Designing a nanobody against CheD

A tryptophan, with its broad two-ring side chain, stands out on one helix of CheD, a probable bacterial chemoreceptor glutamine deamidase. The site around it spans helices and loops where hydrophobic residues mix with lysines and arginines. Our binder is a 122-residue nanobody. All structures and outcomes described here are predictions from a structural model, plausible but untested by experiment.

The target sequence: MSDLILGIGEYGVSKTPGSMVKTYALGSCVAVTMYEPNLKIAGMVHVALPESKLNTAKGEQCPGYFADLGVPLLFKEMVRLGCHARGRGLVVKMLGGAAVMAGNDTFNIGKRNILAVKKILWKLGMGPVAEDVGANYSRTVSLHVDTGLVNVSCPGRGQWQI

The starting nanobody: DVQLVESGGGLVQAGGSLRLSCAASGFTFSDYATYWGRQAPGKGREWVSGILGDGSSTAYASSVKGRFTISRDNAKNTLYLQMNNLKPEDTALYYCARDDFDVETLEFYDYWGQGTQVTVSS

Backbone model:
């Protein structure tokens, strides 16, 4: 089994040729992908909530759960594997943050996650080159290790790439 | 040593324009995202605008969007803020800053200059 499957609050990096890094059924959660095209290093984090300060015990147990902890930890792992320490050359994309309940999300968690991820990326000196965020549908996301292409699928909407 | 030196502030009437400059030295300027912040009298610091190291993306606080333009010239190690249609509420000490992130400790800290005063009269 060569693919890396990430659940809520998980992050990871793969260099395995021919494999993918995947996460399923993003609702209000946000996936951040980082790809280094010369070394073919692919990473992803599945963020569920914007800030760890509201639940420090959860942040210690599962730092990838929060944008402010998970995104820097993913970046640290990318650097450990040979990426530039200032993120130069990394291709960053973000996906998810939907309001998948009918009408408005009661706490706007999807929108808050989108904003928190953008904020932390900017503090790291990065910005997404592509986004598929918001709206009202779920997203299953696959990042191809060989190419850095991100496939998105949603029941009833088909598949597309970013 | 890391240095960020702001210039171009001054007194301007409402509706006027100013261009701020920030000269950077002591680090590889193009490797860092940089931003402008401001501090009005009796208020806390406000993030105003940021730009990525290669200039590929910019962001603005809602209070200045459409009026201010951030840019950089990596060959001259200089960050700019073009401020148009200035308002009295834009009166502040404006500073440029570089976020620093220690990837080993996961700590954020910043370097920032002394600032340049912008005063907008009605």
């Amino acid at each position: 089994m060569s693919d890396l499957i990430l659940g809520i609050g998980e992050y990871g990096v793969s260099k395995t040729p021919g494999s993918m890094v995947k996460t399923y059924a993003l609702g209000s959660c946000v996936a951040v992908t980082m790809y280094e095209p010369n070394l073919k290093i692919a990473g992803m984090v599945h963020v569920a909530l914007p800030e760890s300060k509201l639940n420090t015990a959860k942040g210690e147990q599962c730092p990838g759960y929060f944008a402010d902890l998970g995104v820097p930890l993913l970046f640290k792992e990318m650097v450990r594997l040979g990426c530039h320490a200032r993120g130069r050359g990394l291709v960053v994309k973000m996906l998810g943050g939907a309001a998948v309940m009918a009408g408005n999300d009661t706490f706007n968690i999807g929108k808050r996650n989108i904003l928190a991820v953008k904020k932390i990326l900017w503090k790291l000196g990065m910005g997404p080159v592509a986004e598929d965020v918001g709206a009202n549908y779920s997203r299953t996301v696959s990042l191809h290790v060989d190419t850095g292409l991100v496939n998105v699928s949603c029941p009833g909407r088909g598949q597309w790439q970013i | 040593d890391v240095q960020l030196v702001e210039s171009g502030g001054g007194l301007v009437q409402a509706g006027g324009s100013l261009r701020l400059s920030c000269a950077a030295s002591g680090f590889t300027f193009s490797d860092y995202a940089t931003y402008w912040g401001r501090q009005a009298p009796g208020k806390g610091r406000e993030w105003v605008s940021g730009i990525l190291g290669d200039g590929s993306s910019t962001a603005y606080a809602s209070s200045v969007k459409g009026r201010f333009t951030i840019s950089r010239d990596n060959a001259k190690n200089t960050l700019y803020l073009q401020m148009n249609n200035l308002k009295p509420e834009d009166t502040a000490l404006y500073y440029c800053a570089r976020d620093d992130f220690d990837v080993e400790t996961l700590e954020f800290y910043d370097y920032w200059g002394q600032g340049t005063q912008v005063t907008v009269s009605s």

Residues are numbered sequentially along each chain, not by an antibody scheme. At the start, the binder's CDR2 loop lies against that tryptophan, target W122. CDR1 meets target R86 and R88, while CDR3 reaches across the helical stretches from target P72 to V79 and I120 to L124. Each design is made from the best design so far, initially this starting nanobody.

1. The edit is L106A, which shortens a CDR3 leucine resting on target P72, L73 and K76. The L106A variant is predicted to bind about as well as the starting nanobody, and it is not kept. The alanine only grazes target L73 and K76. Binder V103 loses target F75 and binder F108 loses target I120, while binder D99 picks up target K123. The leucine appears to contribute less than its contacts suggest.

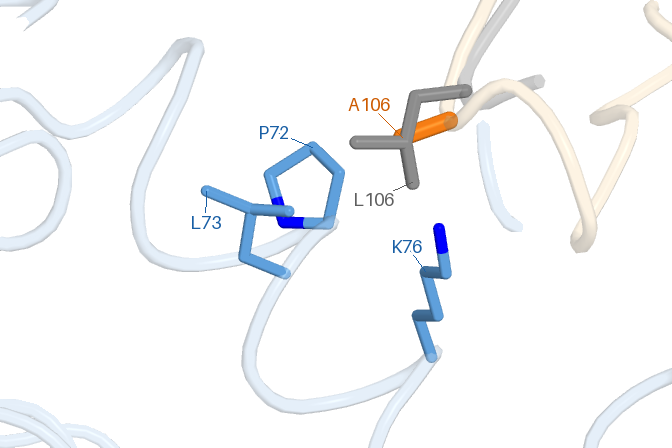
L106A beside target P72, L73 and K76, with the old side chain in gray, the new one in orange and target residues in blue. These views use one predicted model apiece and draw its polar contacts as dashes; the text counts only contacts that most of the models share.

2. L106G takes the same leucine's side chain away from target P72, L73 and K76 altogether. Relative to the best design so far, predicted binding is essentially unchanged, so the leucine stays. The glycine just brushes target K76, and again binder D99 gains target K123 as binder F108 loses target I120. This side chain looks dispensable.

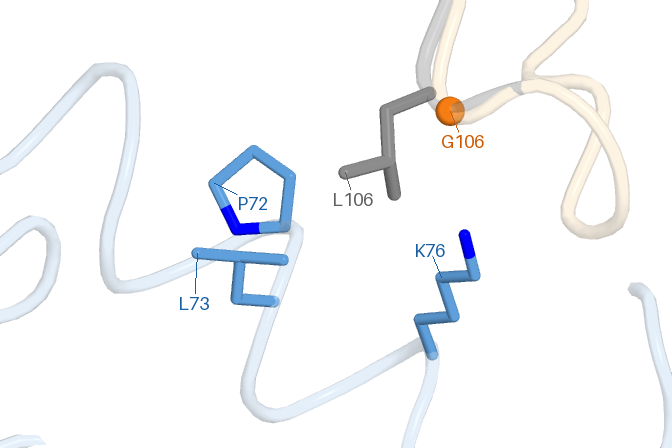
L106G with target P72, L73 and K76.

3. G50V and I51V change neighboring CDR2 residues, each in only faint contact with target W122. The prediction classifies the pair as affinity-enhancing, and both edits are carried forward. Binder V50 now sits against W122, while V51 has no stable target contact. Binder D99 gains a salt bridge to target K123, though packing is lost between binder D31 and target R86 and between binder V103 and target F75. A valine against the tryptophan ring is an appealing explanation, but neither edit is tested alone.

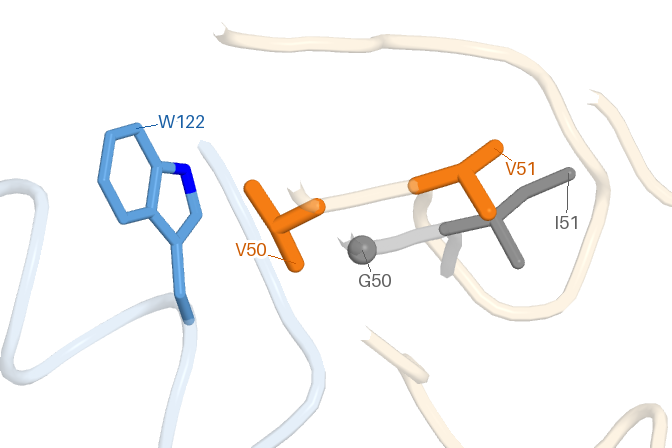
G50V and I51V with target W122.

4. F101W enlarges a CDR3 phenylalanine that nestles among target P72, F75 and L124 and makes a backbone hydrogen bond with target R86. Introduced into the best design so far, it produces a large loss in predicted binding and is dropped. The model can no longer place the nanobody with confidence. The hydrophobic recess between the helices probably fits a single ring and has too little room for tryptophan.

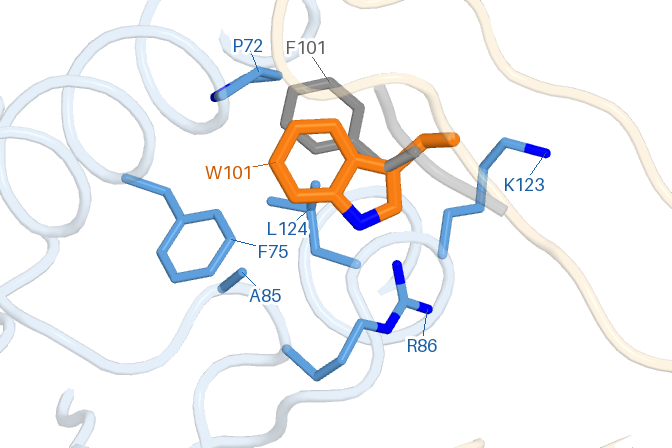
F101W among target P72, F75, A85, R86, K123 and L124.

5. A33P changes a CDR1 alanine lying against target G125, and F101E replaces the ring that meets target P72, F75 and L124. On this prediction, the pair would make binding much weaker, so neither edit is kept. No reliable bound arrangement emerges. Burying a charge among hydrophobic residues is likely to be costly, and proline could also distort CDR1, but this design cannot separate the two effects.

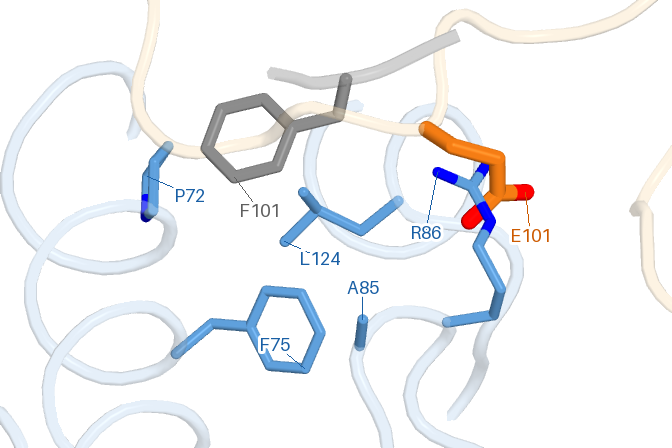
F101E laid onto the earlier design's pose, with target P72, F75, A85, R86 and L124.

6. S57Q lengthens a CDR2 serine that began against target W122 but has no lasting target contact in the best design so far. The S57Q variant is predicted to be a stronger binder, and it becomes the new best. The glutamine lies along target G127 and hydrogen-bonds to the backbone of target P128. Framework residue W47 of the binder also gains target K119, and binder V103 regains target F75. Glutamine seems to have the reach that serine lacks, bringing its amide to the target loop.

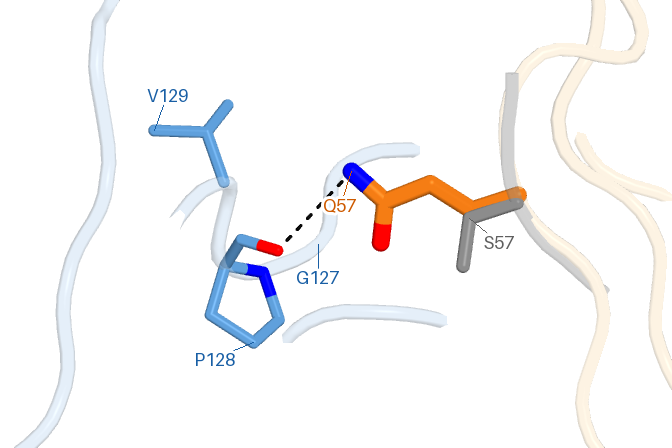
S57Q with target G127, P128 and V129.

7. Y32R replaces a CDR1 tyrosine leaning on target R86, while L52T replaces a CDR2 leucine against target M126. Relative to the best design so far, modelled binding deteriorates sharply, and both edits are discarded. The nanobody's position is too uncertain to read new contacts from it. Plausibly the arginine repels R86 while the smaller, more polar threonine is a poorer partner for the methionine.

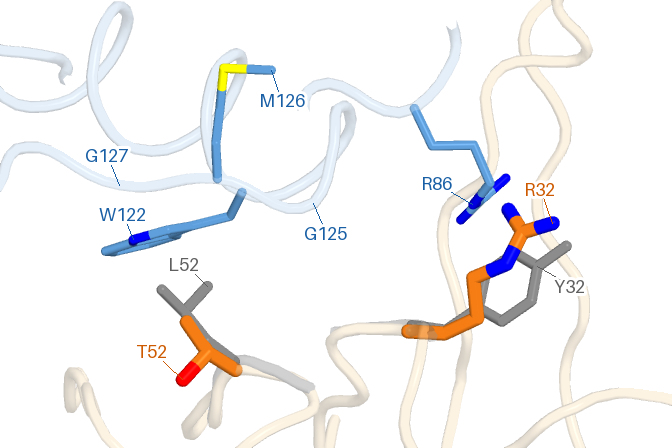
Y32R and L52T laid onto the earlier design's pose, with target R86, W122, G125, M126 and G127.

8. Q57D puts an aspartate in place of the glutamine that contacts target G127 and the backbone of target P128. Its computed classification is affinity-reducing, so the glutamine stays. The aspartate loses those contacts and only skims target W122. It is shorter and has no amide to donate a hydrogen bond, and either difference could explain the loss.

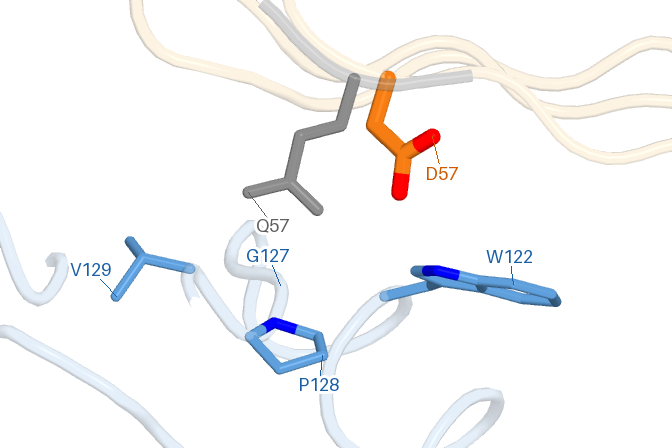
Q57D with target W122, G127, P128 and V129.

9. Q57S restores serine in place of the glutamine at target G127 and P128, and L106G removes the leucine at target P72, L73 and K76. Introduced together, they produce a loss in predicted binding and are not kept. The serine finds no steady partner, and the glycine hardly reaches K76. Binder W47 loses target K119, and binder V103 loses K76. Since L106G was neutral in design 2 and S57Q helped in design 6, losing the glutamine is the likelier cause.

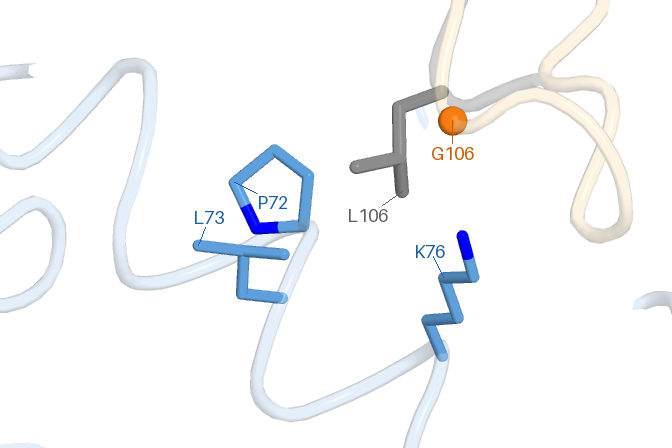
L106G with target P72, L73 and K76.

10. Q57R changes the same glutamine at target G127 and P128, while D100W replaces a CDR3 aspartate that forms a salt bridge with target R86. On this prediction, the edits would make binding far weaker, and both are dropped. The model settles on no trustworthy complex. Adding a positive charge and removing a negative one may suit this basic site poorly, and the tryptophan may crowd it, but neither edit can be blamed individually.

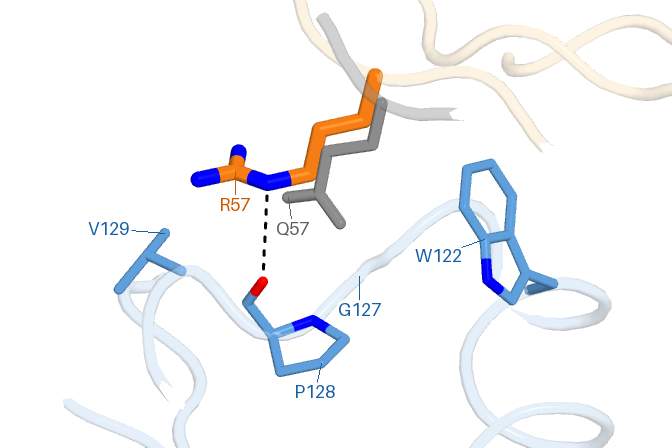
Q57R with target W122, G127, P128 and V129.

11. V50G removes the valine against target W122, and L106G removes the leucine against target P72, L73 and K76. This variant is predicted to bind much like the best design so far, which stays in place. Binder G50 keeps a glancing contact with W122, and G106 has no steady contact. Binder W47 loses target K119 and W122, and binder D99 loses its salt bridge to target K123. In exchange, binder L52 meets W122, and binder F101 and V103 gain backbone hydrogen bonds with target R86 and K76, respectively. These shifts may offset one another, and they caution against crediting V50 alone for design 3.

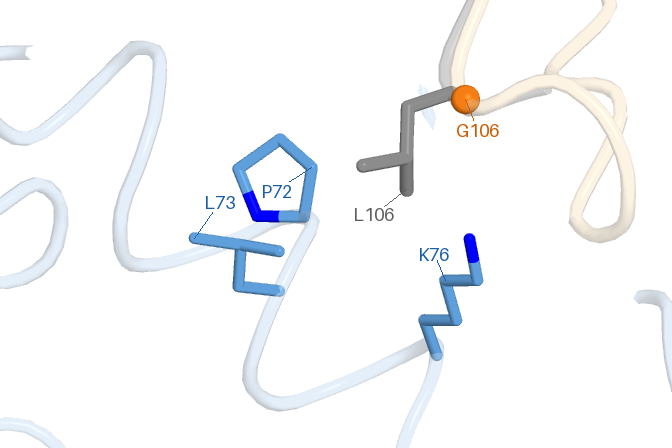
L106G shown against target P72, L73 and K76.

12. Y32R now comes alone, replacing the tyrosine that rests on target R86. Relative to the best design so far, predicted binding deteriorates, and the tyrosine is retained. The new arginine sits close to R86, so repulsion between like charges is the probable reason. The loss is smaller than in design 7, which suggests that L52T added to the damage there.

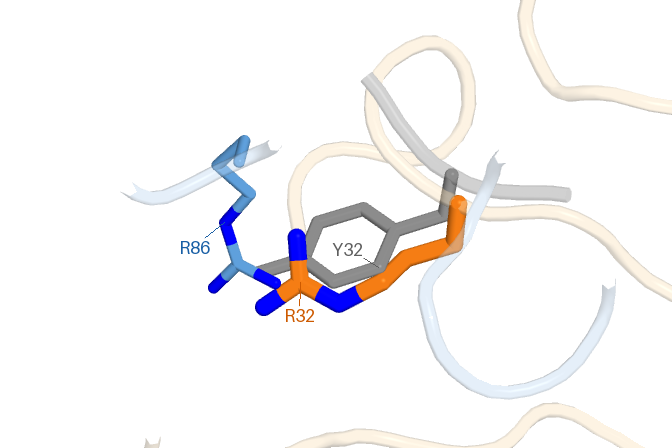
Y32R with target R86.

13. F108Q swaps a polar amide for a CDR3 phenylalanine that currently lies against target P72, K123 and L124. The model classifies it as strongly affinity-reducing, and it is rejected. The glutamine makes only light contact with target D68, P72, I120 and K123. It probably cannot replace a flat, nonpolar ring against the target's proline, leucine and the hydrocarbon stem of its lysine.

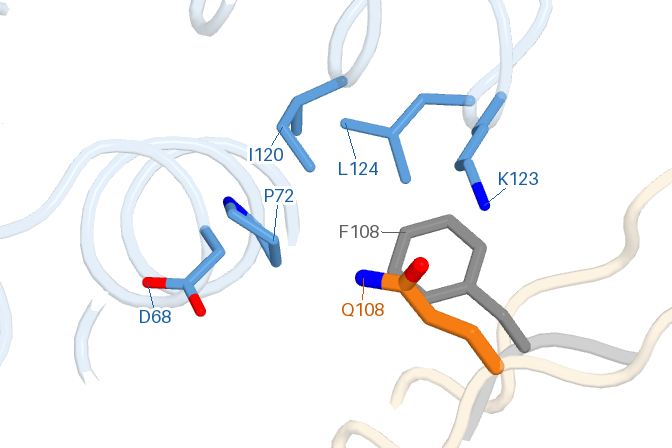
F108Q with target D68, P72, I120, K123 and L124.

14. D31K reverses the charge of a CDR1 aspartate that has a salt bridge to target R88 and a backbone hydrogen bond with target R86. Introduced into the best design so far, it produces a loss in computed binding, so the aspartate stays. The backbone bond survives, but the salt bridge is gone. That points to the side chain's negative charge as the useful feature beside these arginines.

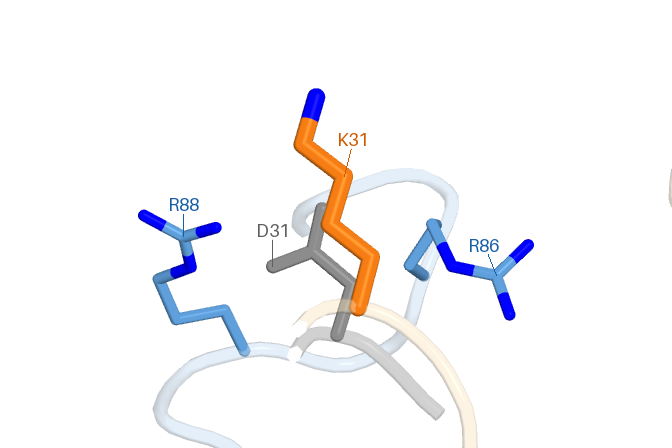
D31K with target R86 and R88.

15. L106A trims the leucine on target P72, L73 and K76, and D110S replaces a CDR3 aspartate with no steady target contact. On this prediction, the pair would make binding stronger, and both edits are carried forward. The alanine only brushes L73 and K76, the serine has no stable target partner either, and binder V103 loses target F75. The contacts do not explain the gain. L106A alone was neutral in design 1, which hints at an indirect role for D110S, but that was in a different background.

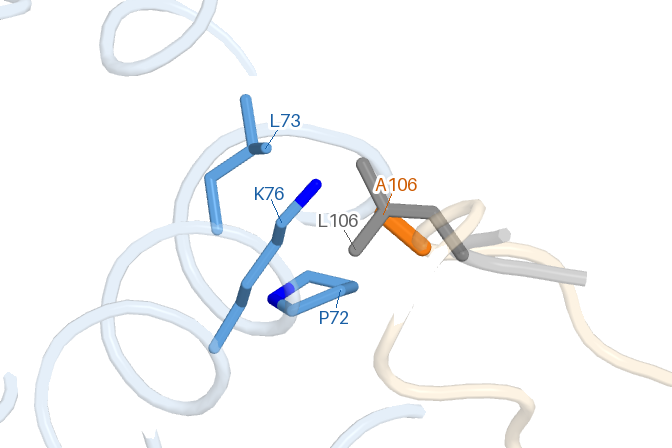
L106A with target P72, L73 and K76.

16. E104D shortens a CDR3 glutamate that makes a backbone hydrogen bond with target K76. The E104D variant is expected to be about the same in binding as the best design so far, and it is not adopted. The aspartate keeps both the bond and the negative charge, so the small change in length seems to matter little.

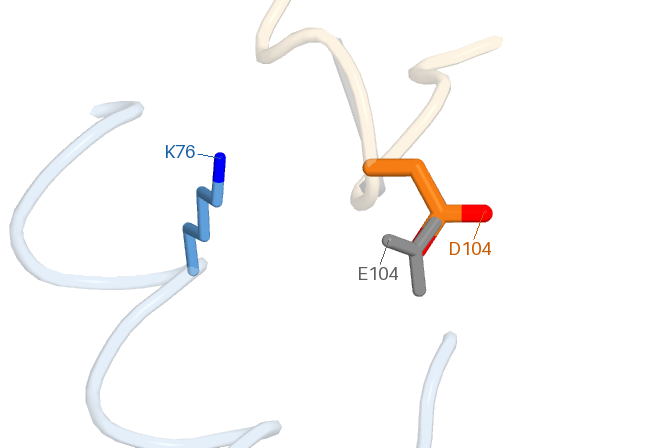
E104D with target K76.

The best design overall is design 15, which carries G50V, I51V, S57Q, L106A and D110S. It is predicted to bind far better than the starting nanobody, and its interface is modelled with confidence.

Its sequence: DVQLVESGGGLVQAGGSLRLSCAASGFTFSDYATYWGRQAPGKGREWVSVVLGDGSQTAYASSVKGRFTISRDNAKNTLYLQMNNLKPEDTALYYCARDDFDVETAEFYSYWGQGTQVTVSS

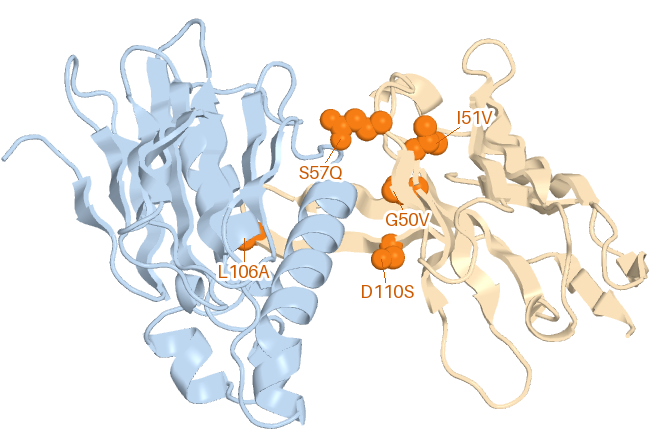
The whole final complex, with the target in pale blue, the binder in pale orange and the side chains that differ from the start as orange spheres.

So what does CheD want from a binder? The predictions favor phenylalanines at binder positions 101 and 108, covering the hydrophobic surface around target P72 and L124. Tryptophan at 101 and glutamine at 108 each bring a large predicted loss. Beside target R86 and R88, they favor keeping binder D31 and Y32 and avoiding positive charges at those positions. Binder A33, L52 and D100 also look worth keeping, although each was changed only alongside another edit.

In CDR2, the predictions prefer glutamine to serine or aspartate at binder position 57, where it can reach the backbone of target P128. They also favor the valine pair at 50 and 51, with binder V50 joining W47 and A59 around target W122. In CDR3, position 104 accepts either acidic residue and position 106 needs no large side chain, with alanine there favored in combination with serine at 110.